# Editing a minibinder against an RsbRD N-terminal domain protein

The starting design was a helical minibinder of 74 residues, modelled with its first helix lying against the target, an RsbT co-antagonist protein RsbRD N-terminal domain-containing protein from a Deltaproteobacteria bacterium.

Target sequence: MDLKERMLKSKGVILRSWYEHLLSTYPPETARFMKREPNQFANPVGHTIRRGMEAVLEGFLQGSGEDSISAPLDSIIRIRAVQSFTPSQAIAFVLHLKWILRDSLREDIMENRVSTAELETWDSRVDRIALLAFDIYMKCRETIYENRVNEVKNQSFRLLKRANLVVELPDTKIDPDPGNT

Starting binder: SQEEVIRLLPMADNPLTYIKVKYYLDEEPDKDYIRSLLRGIEEIYEQIKNDLTPEQRAKLESILYQARSIVRQL

Modelled complex:
């Protein structure tokens, strides 16, 4: 069985380890809820992250281009961008995939069934995905900041409009200008 | 009961996170879906509101305030 076929067969185990690593960046009670709640309407965050990581891992193992990885990666990073993670905190889980893959391949590496060149190729792919994740994170933060600026503008407009509606002339109205006689 | 509060309170933050994703980052936010997420948070509040400690109440009311603030912008 070649290496790609073995890794695809182990995808479930790799994904579980990778998802558990991502969850370790959350408080324990939050991680437990995200891991254990299967209802996507009660746990849209956990559902979205798990599906996104599965799609990224599938694309990585198949050798797919960045186009097929970008959308599922974006779905993960969007969540982490609104959760107040720093850039490094939000994307470090991507780099950890290098370690998970080596752990899955431990016996193959020890028995020289995986060349140094193959490992360097996989490391390079992970690095490119991490750089893509960084770009996605920064775009998400820019979009969030732009929308927060628009919220302030909208709130300022509403306050000005309410102030104009509250500023009314008294019932003792000033007579019309004599000029329109 | 406290058993209900312990179970349901952690559930309220997850939909708030997703409201933020949908509102801030979608090009065309699904307003009806965002409103449904808020209703889910409100249902949790109604179910446990009489059993909250002051600390638990502050946490859940902060979640509600944030979700309602977003929905007002829709």

The binder's Met11 and Asn14 rested on the target's Phe33, and binder residues Thr17, Tyr18, Lys20 and Val21 covered target surfaces around Pro44, Val45, Ile79 and Val82. Further along, the binder's Tyr24 and Leu25 met the target's Ile144, while its Asp26 formed a salt bridge with the target's Arg78.

All structures and binding effects here were computed, and none was measured. Each candidate was built from and compared with the best design so far, called the reference.

## K20E + V21T

K20E + V21T was predicted to destabilize the complex severely. The binder's Lys20 had touched target Val82, and its Val21 had nestled against Arg78, Ile79 and Val82. The candidate had no reliable pose. Adding an acid and a hydroxyl at this largely greasy patch may have been costly.

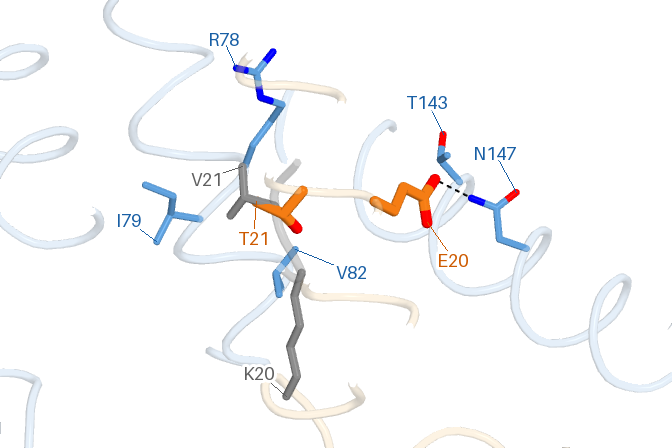
V21T and K20E near target Arg78, Ile79 and Val82, with old side chains gray, new ones orange and target residues blue. Only one of the repeated predictions is pictured each time, with dashes for its possible hydrogen bonds; the text counts only contacts that most of the models share.

## N14S + Y23W + Y24F

This candidate underperformed badly in silico. Binder Ser14 kept asparagine's hydrogen bond to the target's Val45 backbone but lost Phe33 and the hydrogen bond to Asn43. Binder Phe24 only grazed Ile144 and Asn147, where tyrosine had sat firmly, and Trp23 lost a faint contact with Glu151. Any of these losses could have contributed.

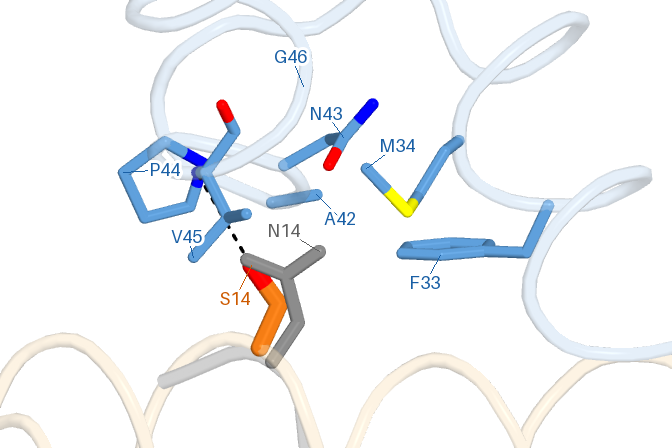
N14S beside target Phe33, Asn43 and Val45.

## Y18Q + Y23N + D26K

Y18Q + Y23N + D26K was expected to give a much weaker binder. No trustworthy pose emerged. The edits removed the binder ring that lay on target Pro44, replaced the tyrosine near target Glu151, and turned the partner of target Arg78 into a potentially repulsive positive charge.

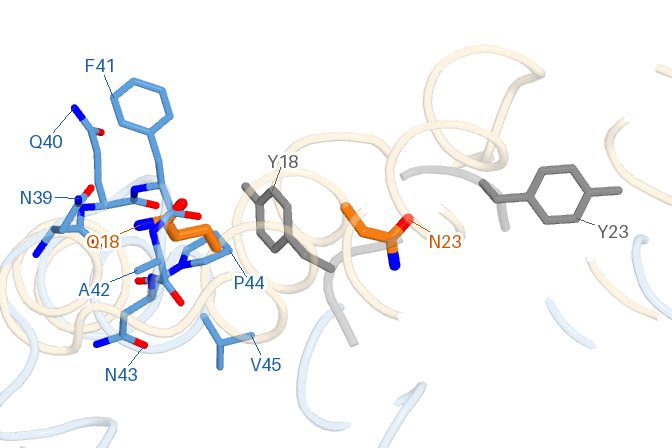
Y18Q and Y23N, laid onto the reference pose, with target Asn43, Pro44 and Val45.

## S69N

S69N left predicted binding essentially unchanged. Neither serine nor asparagine at this site in the binder's third helix made lasting contact with the target.

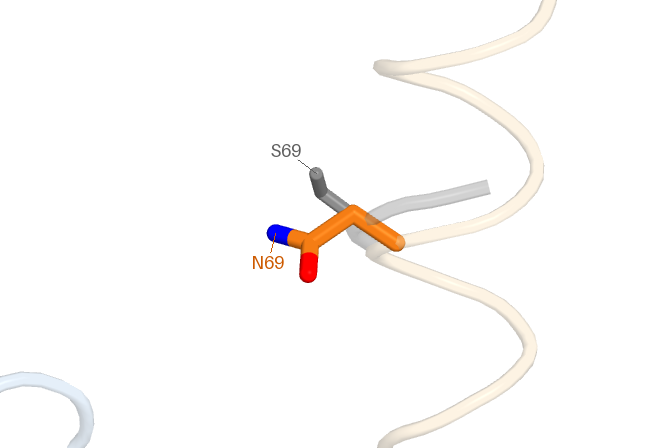
S69N, with no target residue close enough to draw.

## M11E

M11E performed on a par with the reference in silico. The binder's glutamate leaned on target Phe33 as methionine had, perhaps using the nonpolar stem of its side chain. The starting design remained the reference.

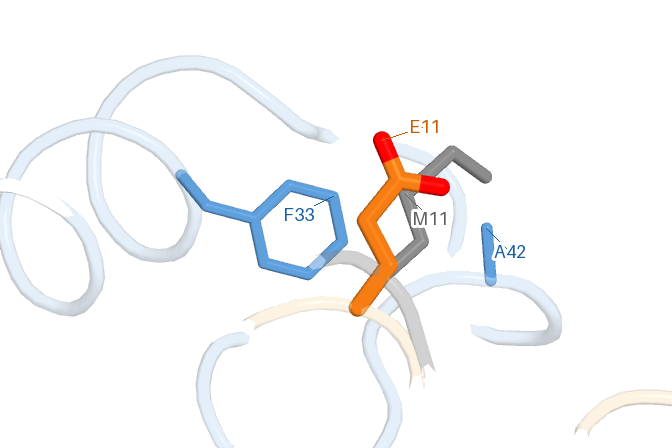
M11E near target Phe33 and Ala42.

## Y18F + K20L + Y24F

Together, these edits were predicted to diminish binding. Binder Phe18 gave up tyrosine's hydrogen bond to target Thr48 but touched Pro44, Val45, Thr48 and Ile79. Binder Leu20 stayed on Val82, and Phe24 added Arg148 to its neighbors. Broader contact did not pay off, and the contacts do not say which edit was responsible.

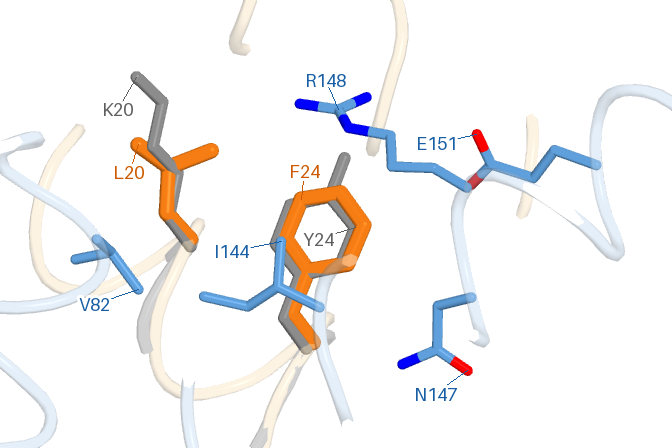
Y24F and K20L with target Val82, Ile144, Asn147 and Arg148.

## T17R + R72Q

T17R + R72Q was predicted to destabilize the complex greatly. Binder Thr17 had fitted against target Val45 and Gln83, whereas arginine reached only Gln83. Binder position 72 had no persistent contact either way, so a long, charged side chain in a compact site is the likelier cause.

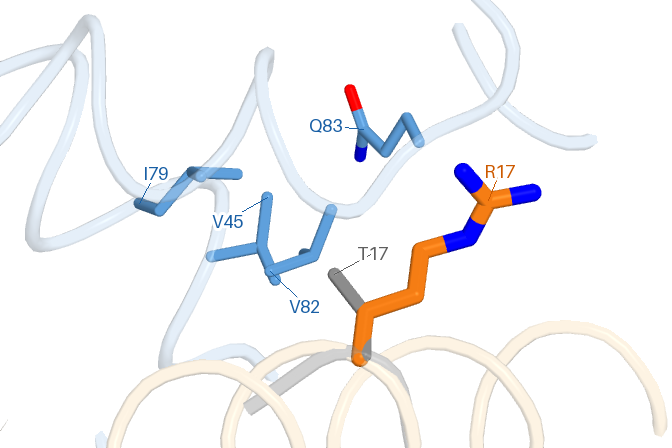
T17R among target Val45, Ile79, Val82 and Gln83.

## L8K + M11E + Y18W

This candidate was expected to be a much stronger binder. Binder Trp18 lost tyrosine's hydrogen bond but spread across target Pro44, Thr48 and Ile79. Binder position 8 stayed off the interface, and Glu11, neutral by itself earlier, stayed on Phe33. The larger ring is a plausible explanation, though it was never tested alone. All three edits entered the reference.

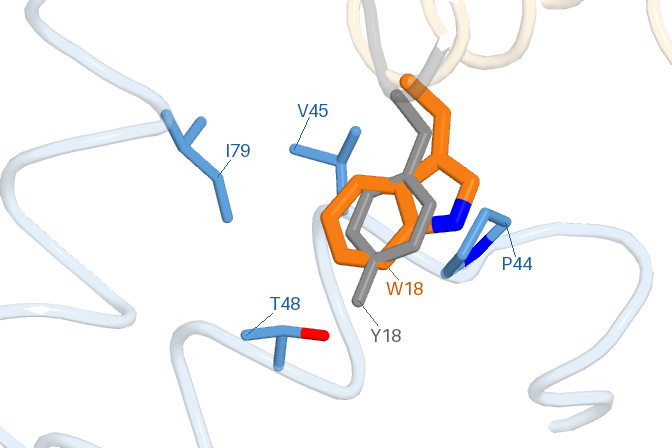
Y18W against target Pro44, Val45, Thr48 and Ile79.

## P10A + E11A

P10A + E11A was predicted to boost binding. The binder's new alanines kept the old contacts, position 10 with target Glu29 and position 11 with Phe33, and binder Ile6 now reached Glu29 too. Alanine suits helices better than proline does, which may have helped this stretch settle. Both edits were carried forward.

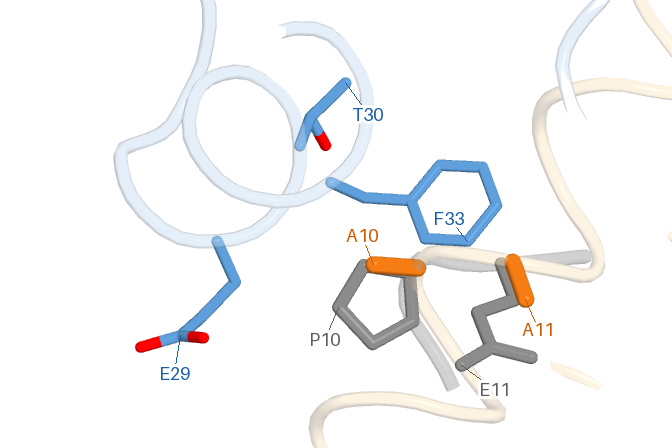
P10A and E11A near target Glu29, Thr30 and Phe33.

## Y24W + L25F + Q73Y

These edits made no appreciable difference in silico. Binder Trp24 traded target Arg148 for Val82, Phe25 added Val82 to leucine's contacts, and Tyr73 settled on Glu151 and hydrogen-bonded to Gln155, both only brushed before. The extra bulk fitted without a net gain, so the reference stood.

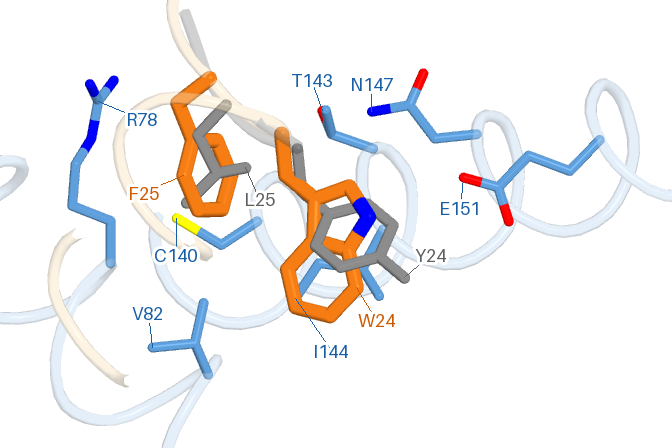
L25F and Y24W with target Arg78, Val82, Ile144 and Asn147.

## N50D

N50D was predicted to leave the complex about as stable as before. This binder loop position had no regular target partner with either side chain.

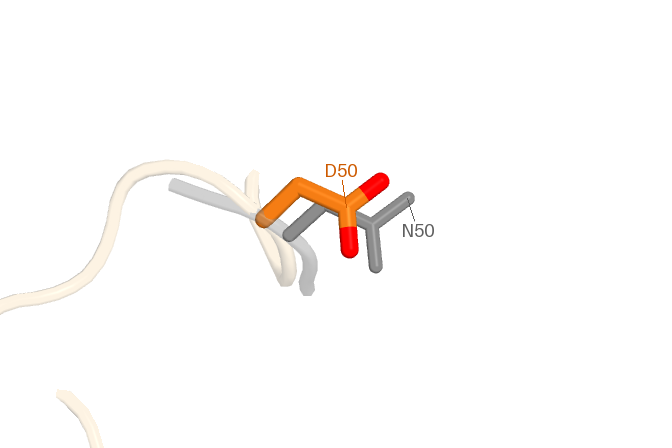
N50D, with no target residue near enough to show.

## N14M + K20I

N14M + K20I underperformed in silico. Binder Met14 still touched target Phe33 and Val45 but could not make asparagine's side-chain hydrogen bonds. Binder Ile20 stayed on Val82, and the pose shifted, bringing Trp18 onto Val45. The lost polar anchor is a reasonable suspect, although position 20 may have shared the blame.

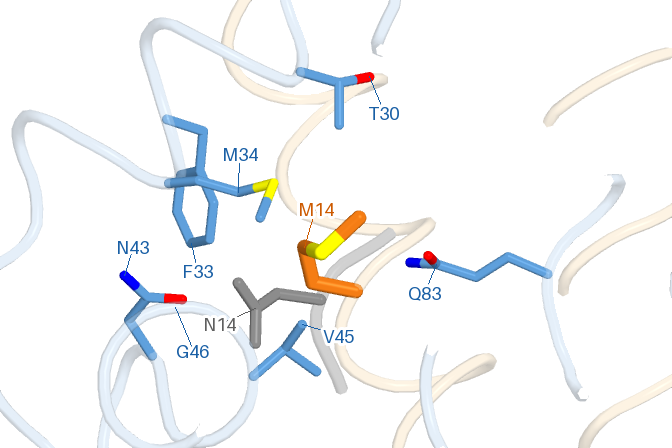
N14M near target Phe33, Asn43 and Val45.

## N14Y

N14Y was predicted to diminish binding sharply. The binder's tyrosine lay against target Thr30, Phe33 and Met34 and hydrogen-bonded to the Thr30 backbone, abandoning Asn43 and Val45. This single edit suggests that the site favors a small amide able to bond with both of those residues.

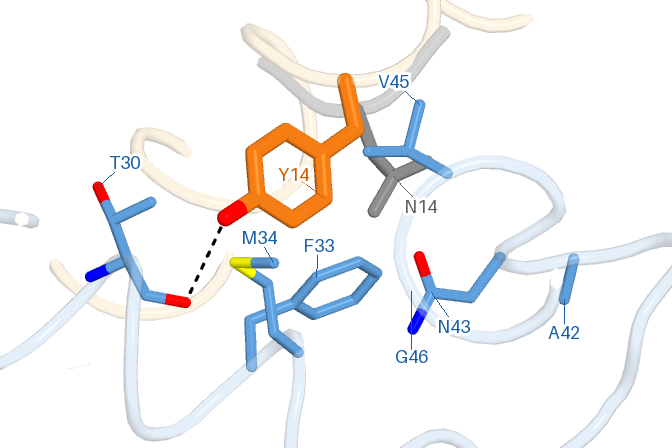
N14Y with target Thr30, Phe33, Met34, Asn43 and Val45.

## A11V

With A11V, expected binding stayed level. The binder's valine met target Phe33 just as alanine had. Elsewhere, binder Tyr24 gained a hydrogen bond to Glu151 while Asn14 packed less against Asn43. The edit was not kept.

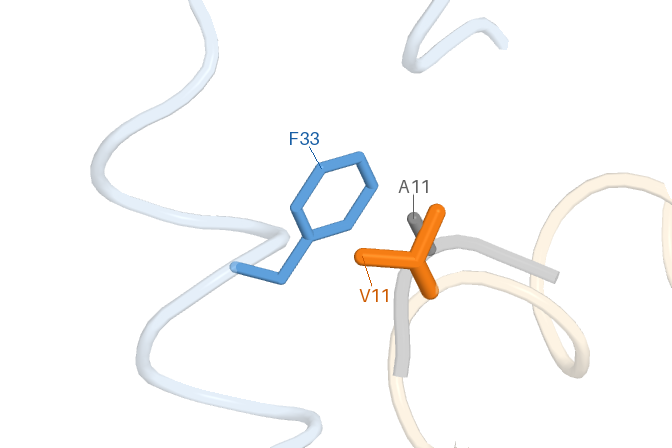
A11V beside target Phe33.

## P15L

P15L was predicted to stabilize the complex. The binder's proline had made no consistent contact, but leucine reached target Pro44. Binder Arg7 and Ala10 also came onto Phe33, with Ala10 leaving Glu29. The new hydrophobic contact, a more regular helix, or both could explain the gain. This candidate became the reference.

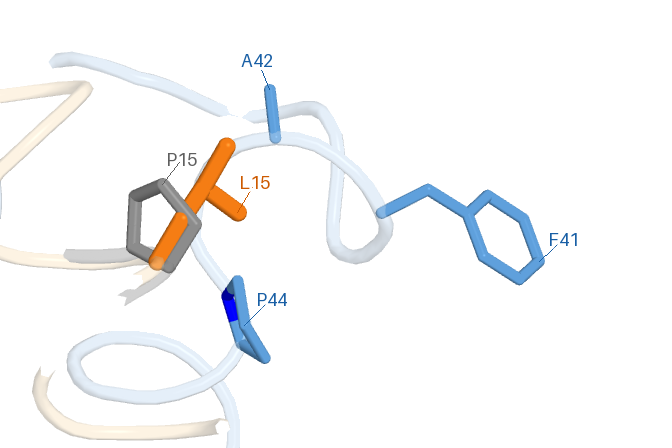
P15L near target Phe41, Ala42 and Pro44.

## A11M + Y24V + D26A

This combination roughly matched the reference in silico and was not adopted. Binder Val24 still touched target Ile144 and Asn147 but lost Arg148 and tyrosine's hydrogen bonds, and Ala26 gave up the Arg78 salt bridge. Meanwhile, binder Met11 added Ala42 and Leu25 picked up Val82. Either the lost interactions mattered little or the new packing offset them.

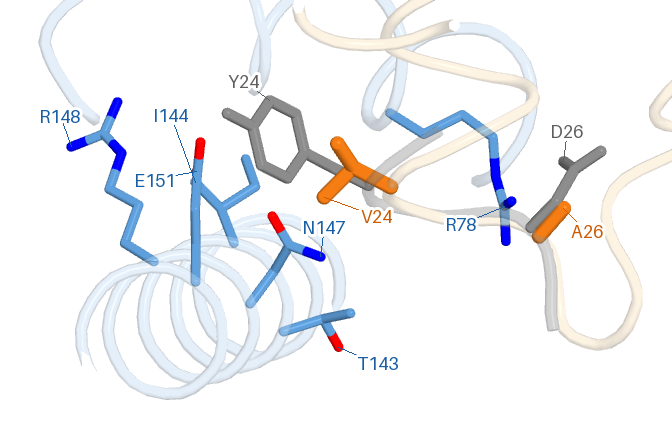
Y24V and D26A with target Arg78, Ile144, Asn147 and Glu151.

## L15D + V21M + L25A

L15D + V21M + L25A was expected to make a weaker binder. Binder Asp15 left target Pro44 and only skimmed Ala42, and Met21 lost Val82. Binder Ala25 kept its backbone hydrogen bond to Arg78 but shed leucine's packing against Arg78, Cys140, Thr143 and Ile144. Thinner hydrophobic coverage probably explains the decline.

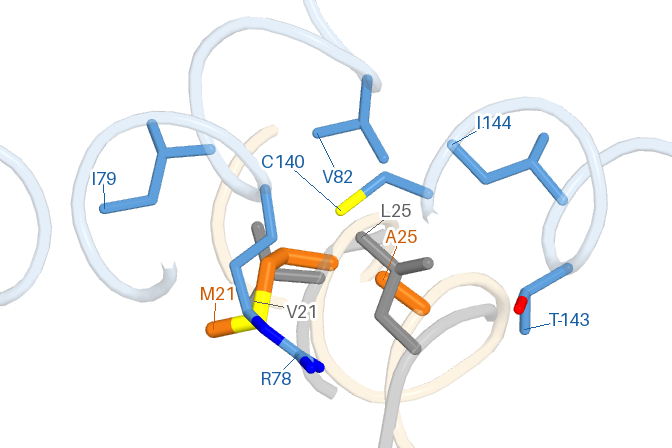
L25A and V21M with target Arg78, Ile79, Val82, Cys140, Thr143 and Ile144.

## The final design

The best design was the P15L candidate, carrying L8K + P10A + M11A + P15L + Y18W relative to the start. It far outperformed the starting design in silico, and its interface was predicted with confidence.

Final binder: SQEEVIRKLAAADNLLTWIKVKYYLDEEPDKDYIRSLLRGIEEIYEQIKNDLTPEQRAKLESILYQARSIVRQL

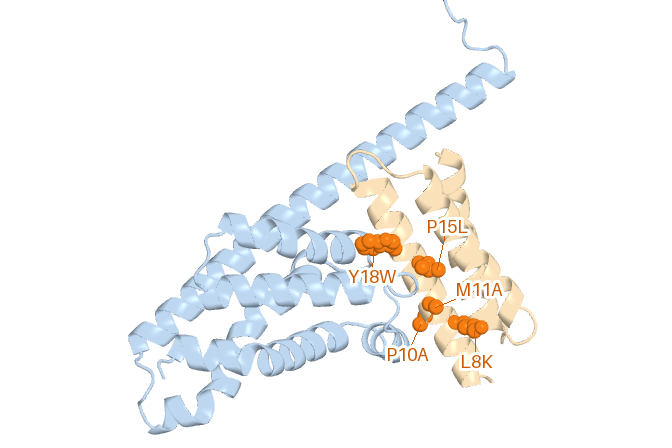
The final complex, with the target pale blue, the binder pale orange and side chains that differ from the start as orange spheres.

## What this target wants

The predictions favored an interface carried by the binder's first helix. They favored asparagine at binder position 14, bonded to target Asn43 and the Val45 backbone, and leucine at 15, against Pro44. The best design also had tryptophan at 18, spanning Pro44, Thr48 and Ile79, and alanine in place of proline at 10, though both arrived with other edits.

Combined edits also pointed toward keeping compact Thr17 and Val21 in the binder, along with Lys20 and a sizeable hydrophobic residue at 25 for the target patch around Cys140 and Ile144. Binder position 11 accepted varied side chains, positions 24 and 26 tolerated changes in some combinations, and edits at 50 and 69 made no difference.

The predictions argued most directly against tyrosine at binder position 14, and every other candidate that replaced Asn14 also fell behind. More tentatively, they discouraged new charges at 15, 17 and 20, polar residues at 18 and 21, and shrinking Leu25.